# An antibody Fv against an RNA polymerase sigma subunit

A phenylalanine stands out on a helical face rich in glutamines and charged side chains. That face is the binding site on the target, an RNA polymerase sigma subunit from Paenibacillaceae (possibly one domain of it). None of these antibodies has been made or assayed, so every structure and outcome is a computed prediction.

Target sequence: MEEMPTSDIHPFINQVQQGNKQAYTVIIERFQKPLFLYCYYTLRDQQEAEDTTQETFLKAYKHINTFVPTYSFSAWLYKIAQNLCMDAIKRRKKEFKIWTACKDLQMEQAQLASIHLVHDYLDKLTEEEKQIVLLRSLEEYSYEEIAFIMNLRPATIRKKHERLRKKLIKEKKRGVSRYEHSF

Starting Fv: VH: EVQLVESGAEVKKPGSSVKVSCMASGGTSSGLYFSWVRQAPGQGLEWMGGIIRGIDLANYAQKFQGRVTITADASTSTVYMELSSLRSEDTAVYYCARVTLYPSSESVSQLLGVWGQGTTVTVSS VL: QSALTQPASLSGSPGQSITISCSGSSSDVGLYDYISWYQQHPGKAPKLIIYDVSNRPSGVSDRLSGSKSGTTASLTISGLQAEDEADYYCSSKLSLLSYVFGGGTKLTVL

Computed backbone of the complex, before any changes:
């Protein structure tokens, strides 16, 4: 099934702001899949990703009257998710959580080579680089949108992304494994 | 390790109402989406309705519209199903289920991954 | 009437393979892309065993597999064992808060 154009969610946002709770299901269905994958690649844990995704939608619902269209609704939603993901990572470090890569493998059955490649690749990046890659590659956000989501300046995002691109090009010229190409 | 614990068995008279509770415990998840599914003796599974907890948005199968109400306690991880105007045909086991997200490489499925033990409701005159 | 049709019962011998079919009504082709399967032993709650046609949740035996051909989804149980004797339901999600179940298939292991 071809996806509906995402540019037409504003009537549903308006309906939710006016008290029509049913319209929020359209928003959840539009964004739950990509948002969950973003959280899953960020957190590397299915349970935490599910929790974060669900909390993102609850928090967005509670605060939907504060949404202003300076940026797209999806960028506003991802800002909430990114903040919650960073909070979860902070808690993990404080609690000395065991590395969760083994739990990620339990989700894998038939279609798993791409997930392995993504996790292996992302493990080589700083958290900021990882976020830029995920937001740029999976969602194709502009530098301005990524800056808004990450609470950084667009010039900072552009510089970090250009450094990362040069790094990837250099690895490709060395005849590096085709695994990195999935980004 | 989320577990769902439902309230105990009930015997009811025709025309009365029953309210079954479902409490989520264990794990780190509060759970957002819950469904109620019933099964009459010797019959198949029948989806009755569901709720988005925290938003308190419920949706019901057309067969039960007007007789079923699904609610949640804002302060706890408890979901309720109330069925009114009971008839003998409502004799069944009533299951609560939590929607779980199952990733694949390019998609996410929303499936009934965690189930309560079931609550037997008997409607007899 | 269910939108998903299953045979009411099937039987097989230990060690054999058996396949349970699940077909939508004639106009509901999209339902088959996201078929899931649930197993229910007597007196127990249903358990998700297959999702998105062919994926197994953690802890489900690799003797159970799912597939789709045309507009029919299938659950195959290889190396049939006594513990496979149960009711099996296919299911599809109609919307965020709406599900449908097939009528169920009682599998007997003789």

Binder residues are marked HC (heavy chain) or LC (light chain) and numbered sequentially along each chain, not by an antibody scheme. Unmarked residues belong to the target.

The phenylalanine is Phe36, and CDR-H3 covers it with HC Leu101, HC Pro103 and HC Val108. CDR-H1 lies by Asp51 and Gln54, CDR-H2 by Tyr24 and Tyr61, and CDR-L3 by Glu29. The starting Fv is the first lead.

## HC Gln110Tyr

HC Gln110, in CDR-H3, only grazes Gln32. Tyrosine here is predicted to be harmless, with no clear gain, so it is not kept. It hydrogen-bonds to Gln32, including its backbone, and rests against Gln32 and Lys33, while HC Leu57 reaches Thr25. The added contacts do not explain why the result stays level.

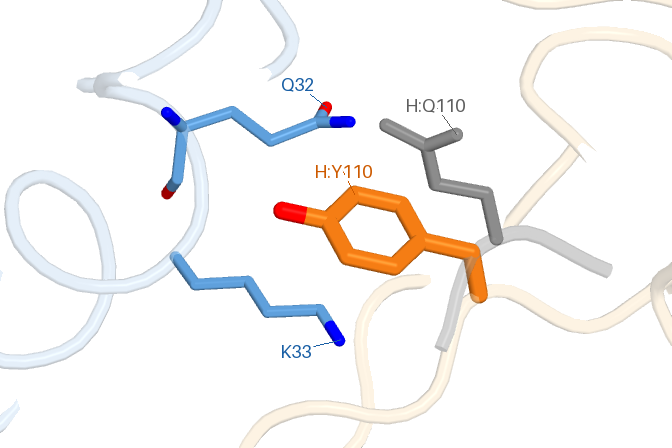
HC Gln110Tyr beside Gln32 and Lys33, with the old side chain gray, the new one orange and target residues blue. Throughout, dashed lines are the polar contacts of just the one model drawn; the text follows the consensus of the predictions, so the two can differ.

## HC Ile55Arg

In CDR-H2, HC Ile55 lies against Tyr24 and Tyr61 and makes a backbone hydrogen bond to Lys21. Arginine is predicted to be very harmful. No reliable binding mode emerges, probably because a charged group suits this aromatic patch poorly.

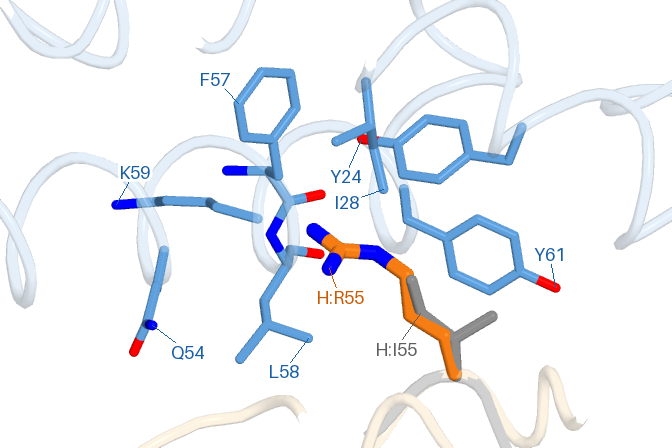
HC Ile55Arg overlaid on the lead's pose, near Tyr24, Ile28, Leu58 and Tyr61.

## HC Gly31Asn + HC Ser104Pro + LC Tyr51Phe

HC Gly31 (CDR-H1) brushes Gln54, HC Ser104 (CDR-H3) brushes Ile115, and LC Tyr51 (framework) has no lasting target contact. Together the substitutions are predicted to be harmful.

HC Asn31 and LC Phe51 add nothing new. HC Pro104 meets Leu37, Tyr40 and Tyr41, and LC Lys93 gains a salt bridge to Glu29, but HC Pro103 leaves Phe36. Consecutive prolines may reshape the loop, though no substitution is isolated.

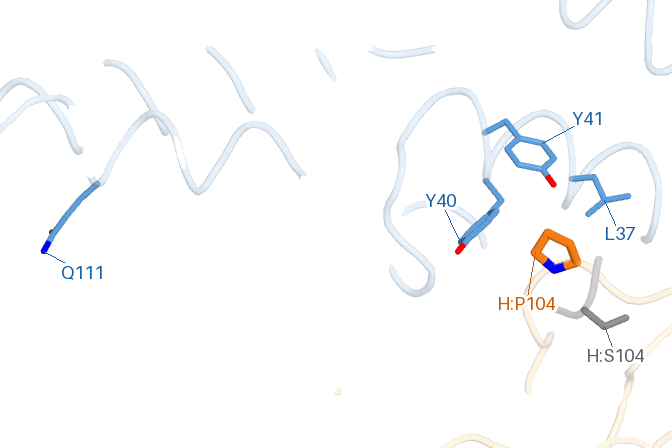
HC Ser104Pro with Leu37, Tyr40, Tyr41 and Gln111.

## LC Arg56Ser

LC Arg56, in CDR-L2, makes no persistent contact with the target. Its replacement is predicted to be harmless, and the lead stands. Serine is equally unengaged, which likely explains the lack of effect.

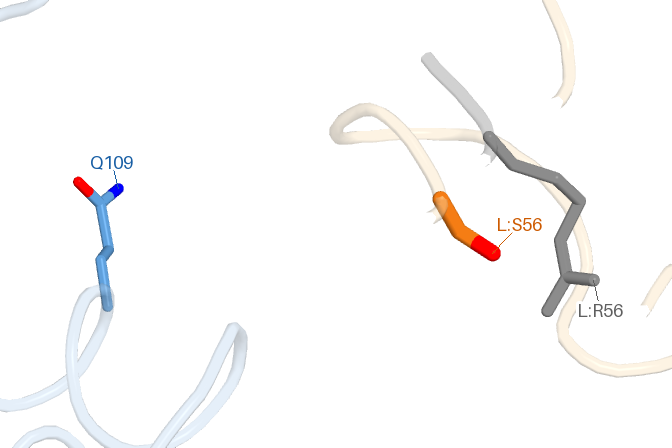
LC Arg56Ser with Gln109.

## HC Tyr33Lys + HC Leu101Val + HC Ser107Ala

HC Tyr33, in CDR-H1, leans on Gln32 and hydrogen-bonds to it. HC Leu101 touches Gln32, Phe36 and Glu50, with backbone hydrogen bonds to Gln46 and Glu50. HC Ser107 skims Lys33.

This variant is predicted to be severely harmful, and it cannot be placed with confidence. Losing the aromatic ring or shortening the leucine could each loosen the center of the interface, but their effects cannot be separated.

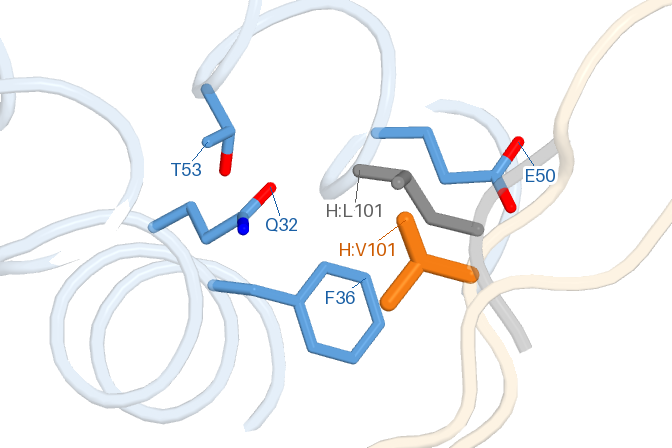
HC Leu101Val among Gln32, Phe36, Glu50 and Thr53.

## HC Pro103Glu

The ring of HC Pro103 sits against Phe36 and Gln46. A switch to glutamate is predicted to be strongly harmful. The model finds no dependable pose, perhaps because CDR-H3 loses both a backbone restraint and a compact cover for Phe36.

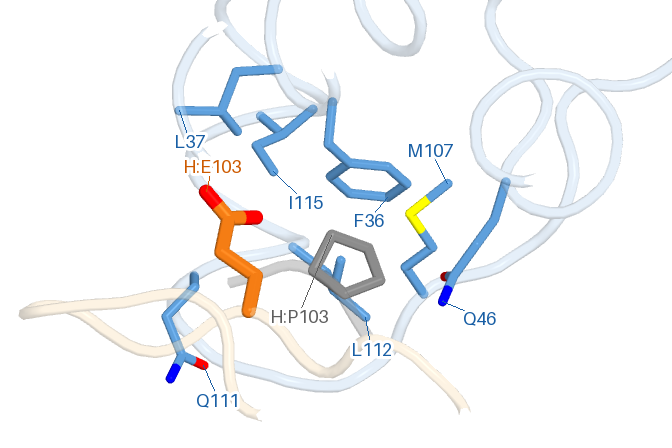
HC Pro103Glu near Phe36, Leu37 and Gln46.

## HC Leu32Phe

HC Leu32, in CDR-H1, contacts Gln54 and Leu58 and makes a backbone hydrogen bond to Gln54. Phenylalanine is predicted to be helpful, and this variant becomes the current lead.

The ring keeps both neighbors, although the hydrogen bond goes. Elsewhere, HC Leu57 reaches Thr25 and HC Ser105 gains a backbone hydrogen bond to Tyr41. The broader nonpolar surface may fit better against the target helix.

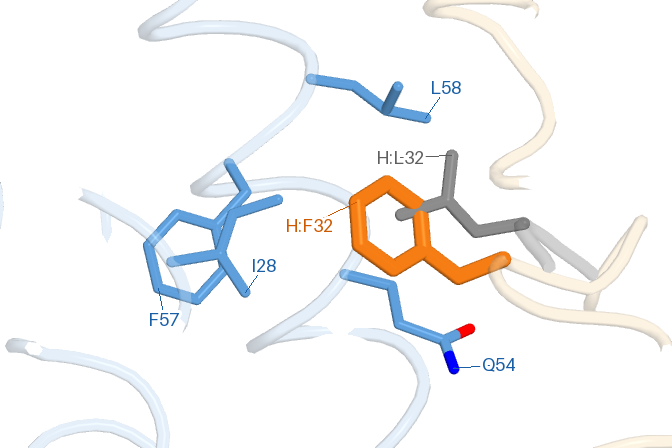
HC Leu32Phe with Ile28, Gln54, Phe57 and Leu58.

## HC Ile52Phe + HC Ile55Tyr + HC Leu57Ile

All three positions are in CDR-H2. In the current lead, HC Ile52 grazes Ile28, and HC Leu57 contacts Lys21, Gln22 and Thr25. HC Ile55 touches Tyr24, Leu58 and Tyr61, with its backbone bonded to Lys21. The combination is predicted to be helpful and is carried forward as the current lead.

HC Phe52 settles on Thr25, and HC Ile57 keeps the leucine's partners. HC Tyr55 retains the earlier contacts, adds Ile28 and hydrogen-bonds to the Leu58 backbone. HC Asp56 and HC Val108 gain backbone hydrogen bonds to Lys21 and Lys33, respectively. Meanwhile HC Ser29 loses a hydrogen bond to Asp51, and HC Phe32 leaves Leu58. Fuller coverage of the hydrophobic patch is a plausible cause, but the credit belongs to the set.

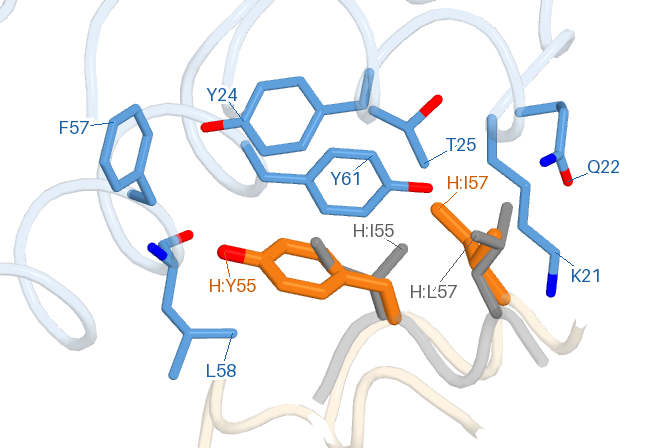
HC Ile55Tyr and HC Leu57Ile beside Lys21, Gln22, Tyr24, Thr25, Leu58 and Tyr61.

## HC Pro103Leu + HC Gly113Asp + LC Leu96Ile

HC Pro103 now touches Tyr40 as well as Phe36 and Gln46. HC Gly113, in CDR-H3, has no regular target partner, while LC Leu96, in CDR-L3, lies across Thr25, Ile28 and Glu29.

Changing all three is predicted to be very harmful. No trustworthy complex forms. Removing the proline again may unsettle CDR-H3, although this variant alone cannot show that.

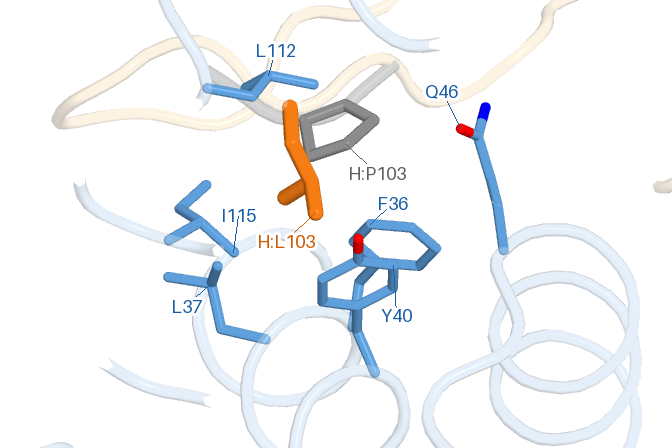
HC Pro103Leu near Phe36, Leu37, Tyr40 and Gln46.

## HC Ser30Tyr + HC Tyr55Gly + HC Val99Thr

HC Ser30 (CDR-H1) lightly touches Gln54 and Leu58, and HC Val99 (CDR-H3) skims Glu50. HC Tyr55 covers Tyr24, Ile28, Leu58 and Tyr61. The variant is predicted to be highly harmful, and its placement is unresolved. Glycine would leave the hydrophobic patch bare, though the other substitutions may contribute.

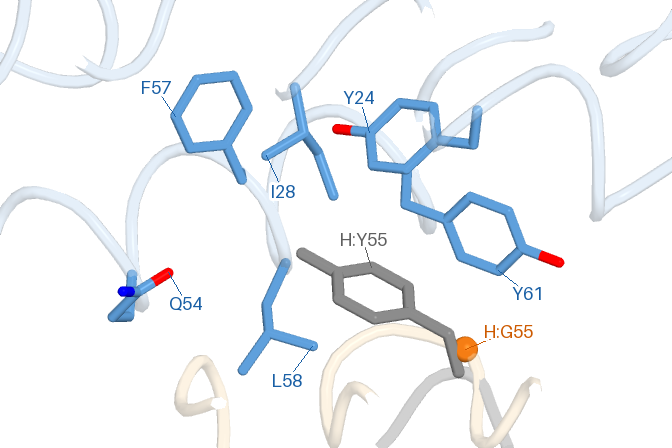
HC Tyr55Gly overlaid on the lead's pose, with Tyr24, Ile28, Leu58 and Tyr61.

## HC Tyr55Gln + HC Ser105Leu + LC Leu96Asp

HC Tyr55 and LC Leu96 flank Ile28, while HC Ser105, in CDR-H3, only brushes Tyr41 and Ser114. As a group, these substitutions are predicted to be severely harmful.

The Fv shifts to a different pose. HC Gln55 meets Gln32 and Phe36 and hydrogen-bonds to the Lys33 backbone. HC Leu105 touches Arg165, Leu168 and Ile169, with a backbone hydrogen bond to Tyr121, and LC Asp96 just reaches Lys33. Making both neighbors of Ile28 polar may undermine the original fit.

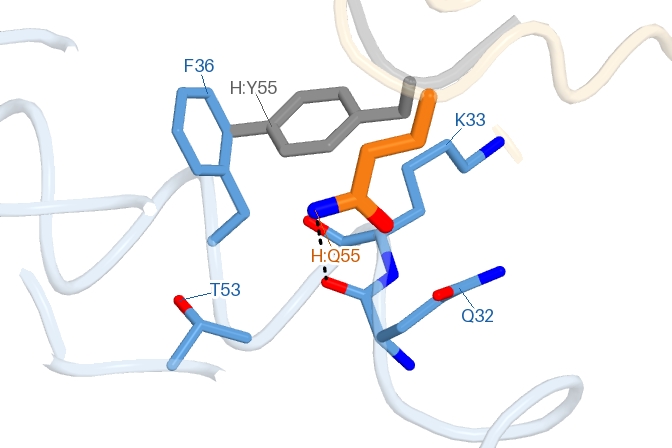
HC Tyr55Gln with Gln32, Lys33, Phe36 and Thr53, the lead overlaid on the variant's pose.

## HC Pro103Leu

Here the proline against Phe36, Tyr40 and Gln46 is the only residue changed. Leucine on its own is predicted to be strongly harmful, leaving no credible pose. Since nonpolar leucine fares like charged glutamate, the position probably depends on proline's shape and backbone restraint.

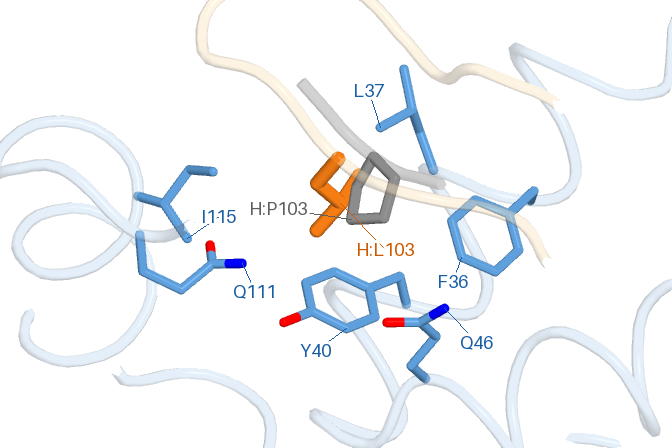
HC Pro103Leu with Phe36, Leu37, Tyr40, Gln46 and Ile115.

## HC Tyr55His

Besides covering its hydrophobic patch, HC Tyr55 hydrogen-bonds to the Leu58 backbone. Histidine in its place is predicted to be very harmful, and the docking becomes uncertain. An aromatic ring alone seems insufficient: imidazole is smaller and more polar, whereas nonpolar isoleucine served in earlier leads.

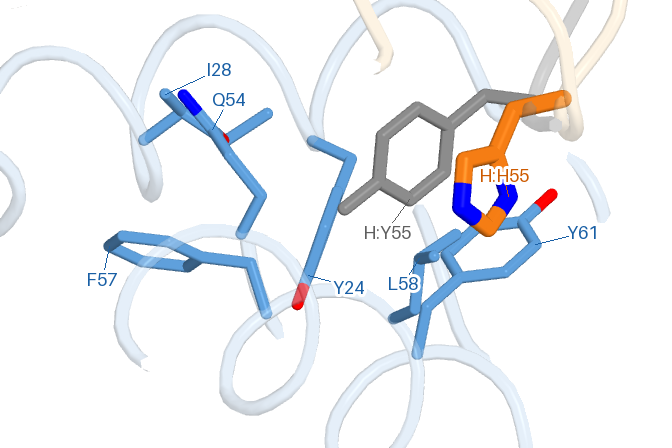
HC Tyr55His overlaid on the lead's pose, beside Tyr24, Ile28, Leu58 and Tyr61.

## HC Pro103Leu + HC Val108Ala + LC Leu96Ile

HC Pro103 and HC Val108 share Phe36, and the valine also contacts Leu37 and Lys33, bonding to the lysine through the backbone. LC Leu96 spans Thr25, Ile28 and Glu29.

This set is predicted to be highly harmful, with no convincing arrangement on the target. HC Pro103Leu alone can account for that, so little is learned about the other two.

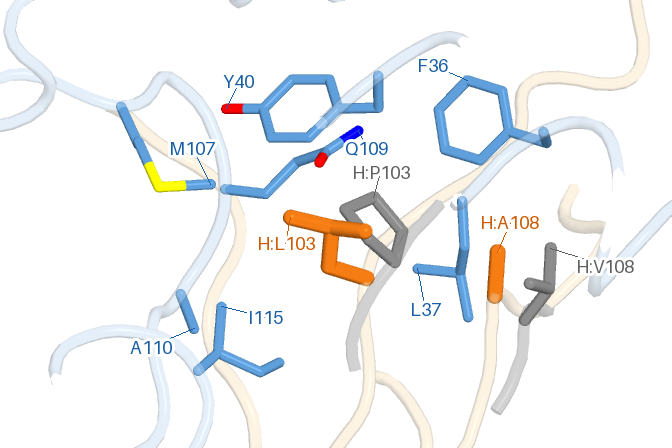
HC Pro103Leu and HC Val108Ala near Phe36, Leu37, Tyr40 and Ile115.

## HC Tyr55Asn

The ring of HC Tyr55 lies among Tyr24, Ile28, Leu58 and Tyr61. Exchanging it for asparagine is predicted to be severely harmful. No well-defined complex results, likely because a short polar amide cannot replace that nonpolar surface.

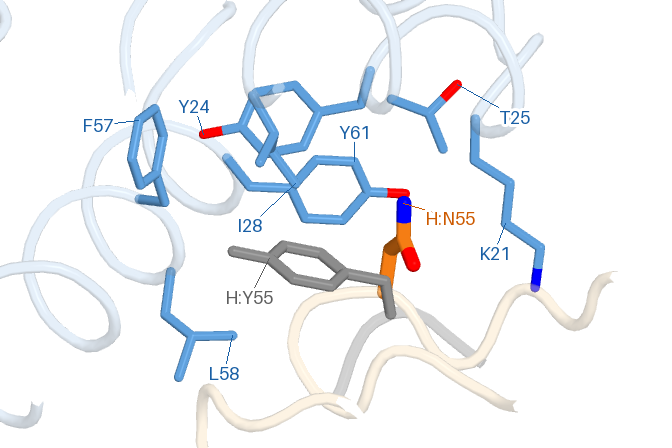
HC Tyr55Asn overlaid on the lead's pose, with Lys21, Tyr24, Ile28, Leu58 and Tyr61.

## HC Leu32Phe + HC Ile52Phe + HC Ile55Tyr + HC Leu57Ile

These substitutions define the best design overall. It is predicted to bind better than the starting Fv, and its modelled interface is moderately confident.

Final Fv: VH: EVQLVESGAEVKKPGSSVKVSCMASGGTSSGFYFSWVRQAPGQGLEWMGGIFRGYDIANYAQKFQGRVTITADASTSTVYMELSSLRSEDTAVYYCARVTLYPSSESVSQLLGVWGQGTTVTVSS VL: QSALTQPASLSGSPGQSITISCSGSSSDVGLYDYISWYQQHPGKAPKLIIYDVSNRPSGVSDRLSGSKSGTTASLTISGLQAEDEADYYCSSKLSLLSYVFGGGTKLTVL

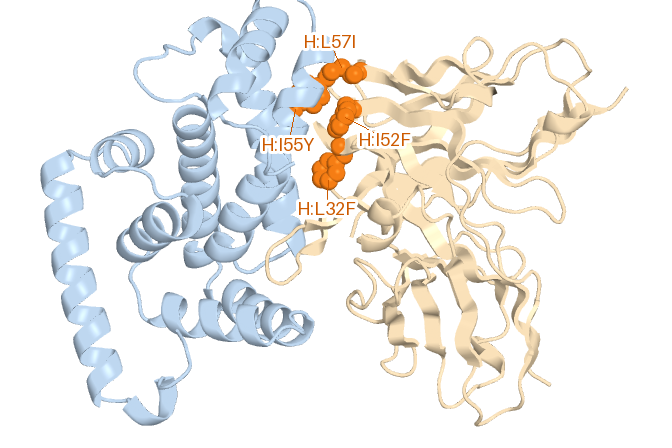
The whole final complex, with the target pale blue, the binder pale orange and side chains that differ from the start as orange spheres.

## What the predictions favor

The predictions favor a large hydrophobic side chain at HC 55, against Tyr24, Ile28, Leu58 and Tyr61. Isoleucine serves, and tyrosine does better in company with HC Phe52 and HC Ile57 near Thr25. At HC 32, beside Gln54, phenylalanine is preferred to leucine.

Over Phe36, they favor keeping proline at HC 103. The final model also retains nonpolar HC Leu101 and HC Val108 there, LC Leu96 on Ile28, and a salt bridge from HC Arg98 to Glu50, although none of these four was varied alone.

The changes to avoid are arginine, histidine or asparagine at HC 55, probably glycine and glutamine as well, and glutamate or leucine at HC 103. Extra contacts around Gln32 from HC Tyr110 bring no clear predicted benefit.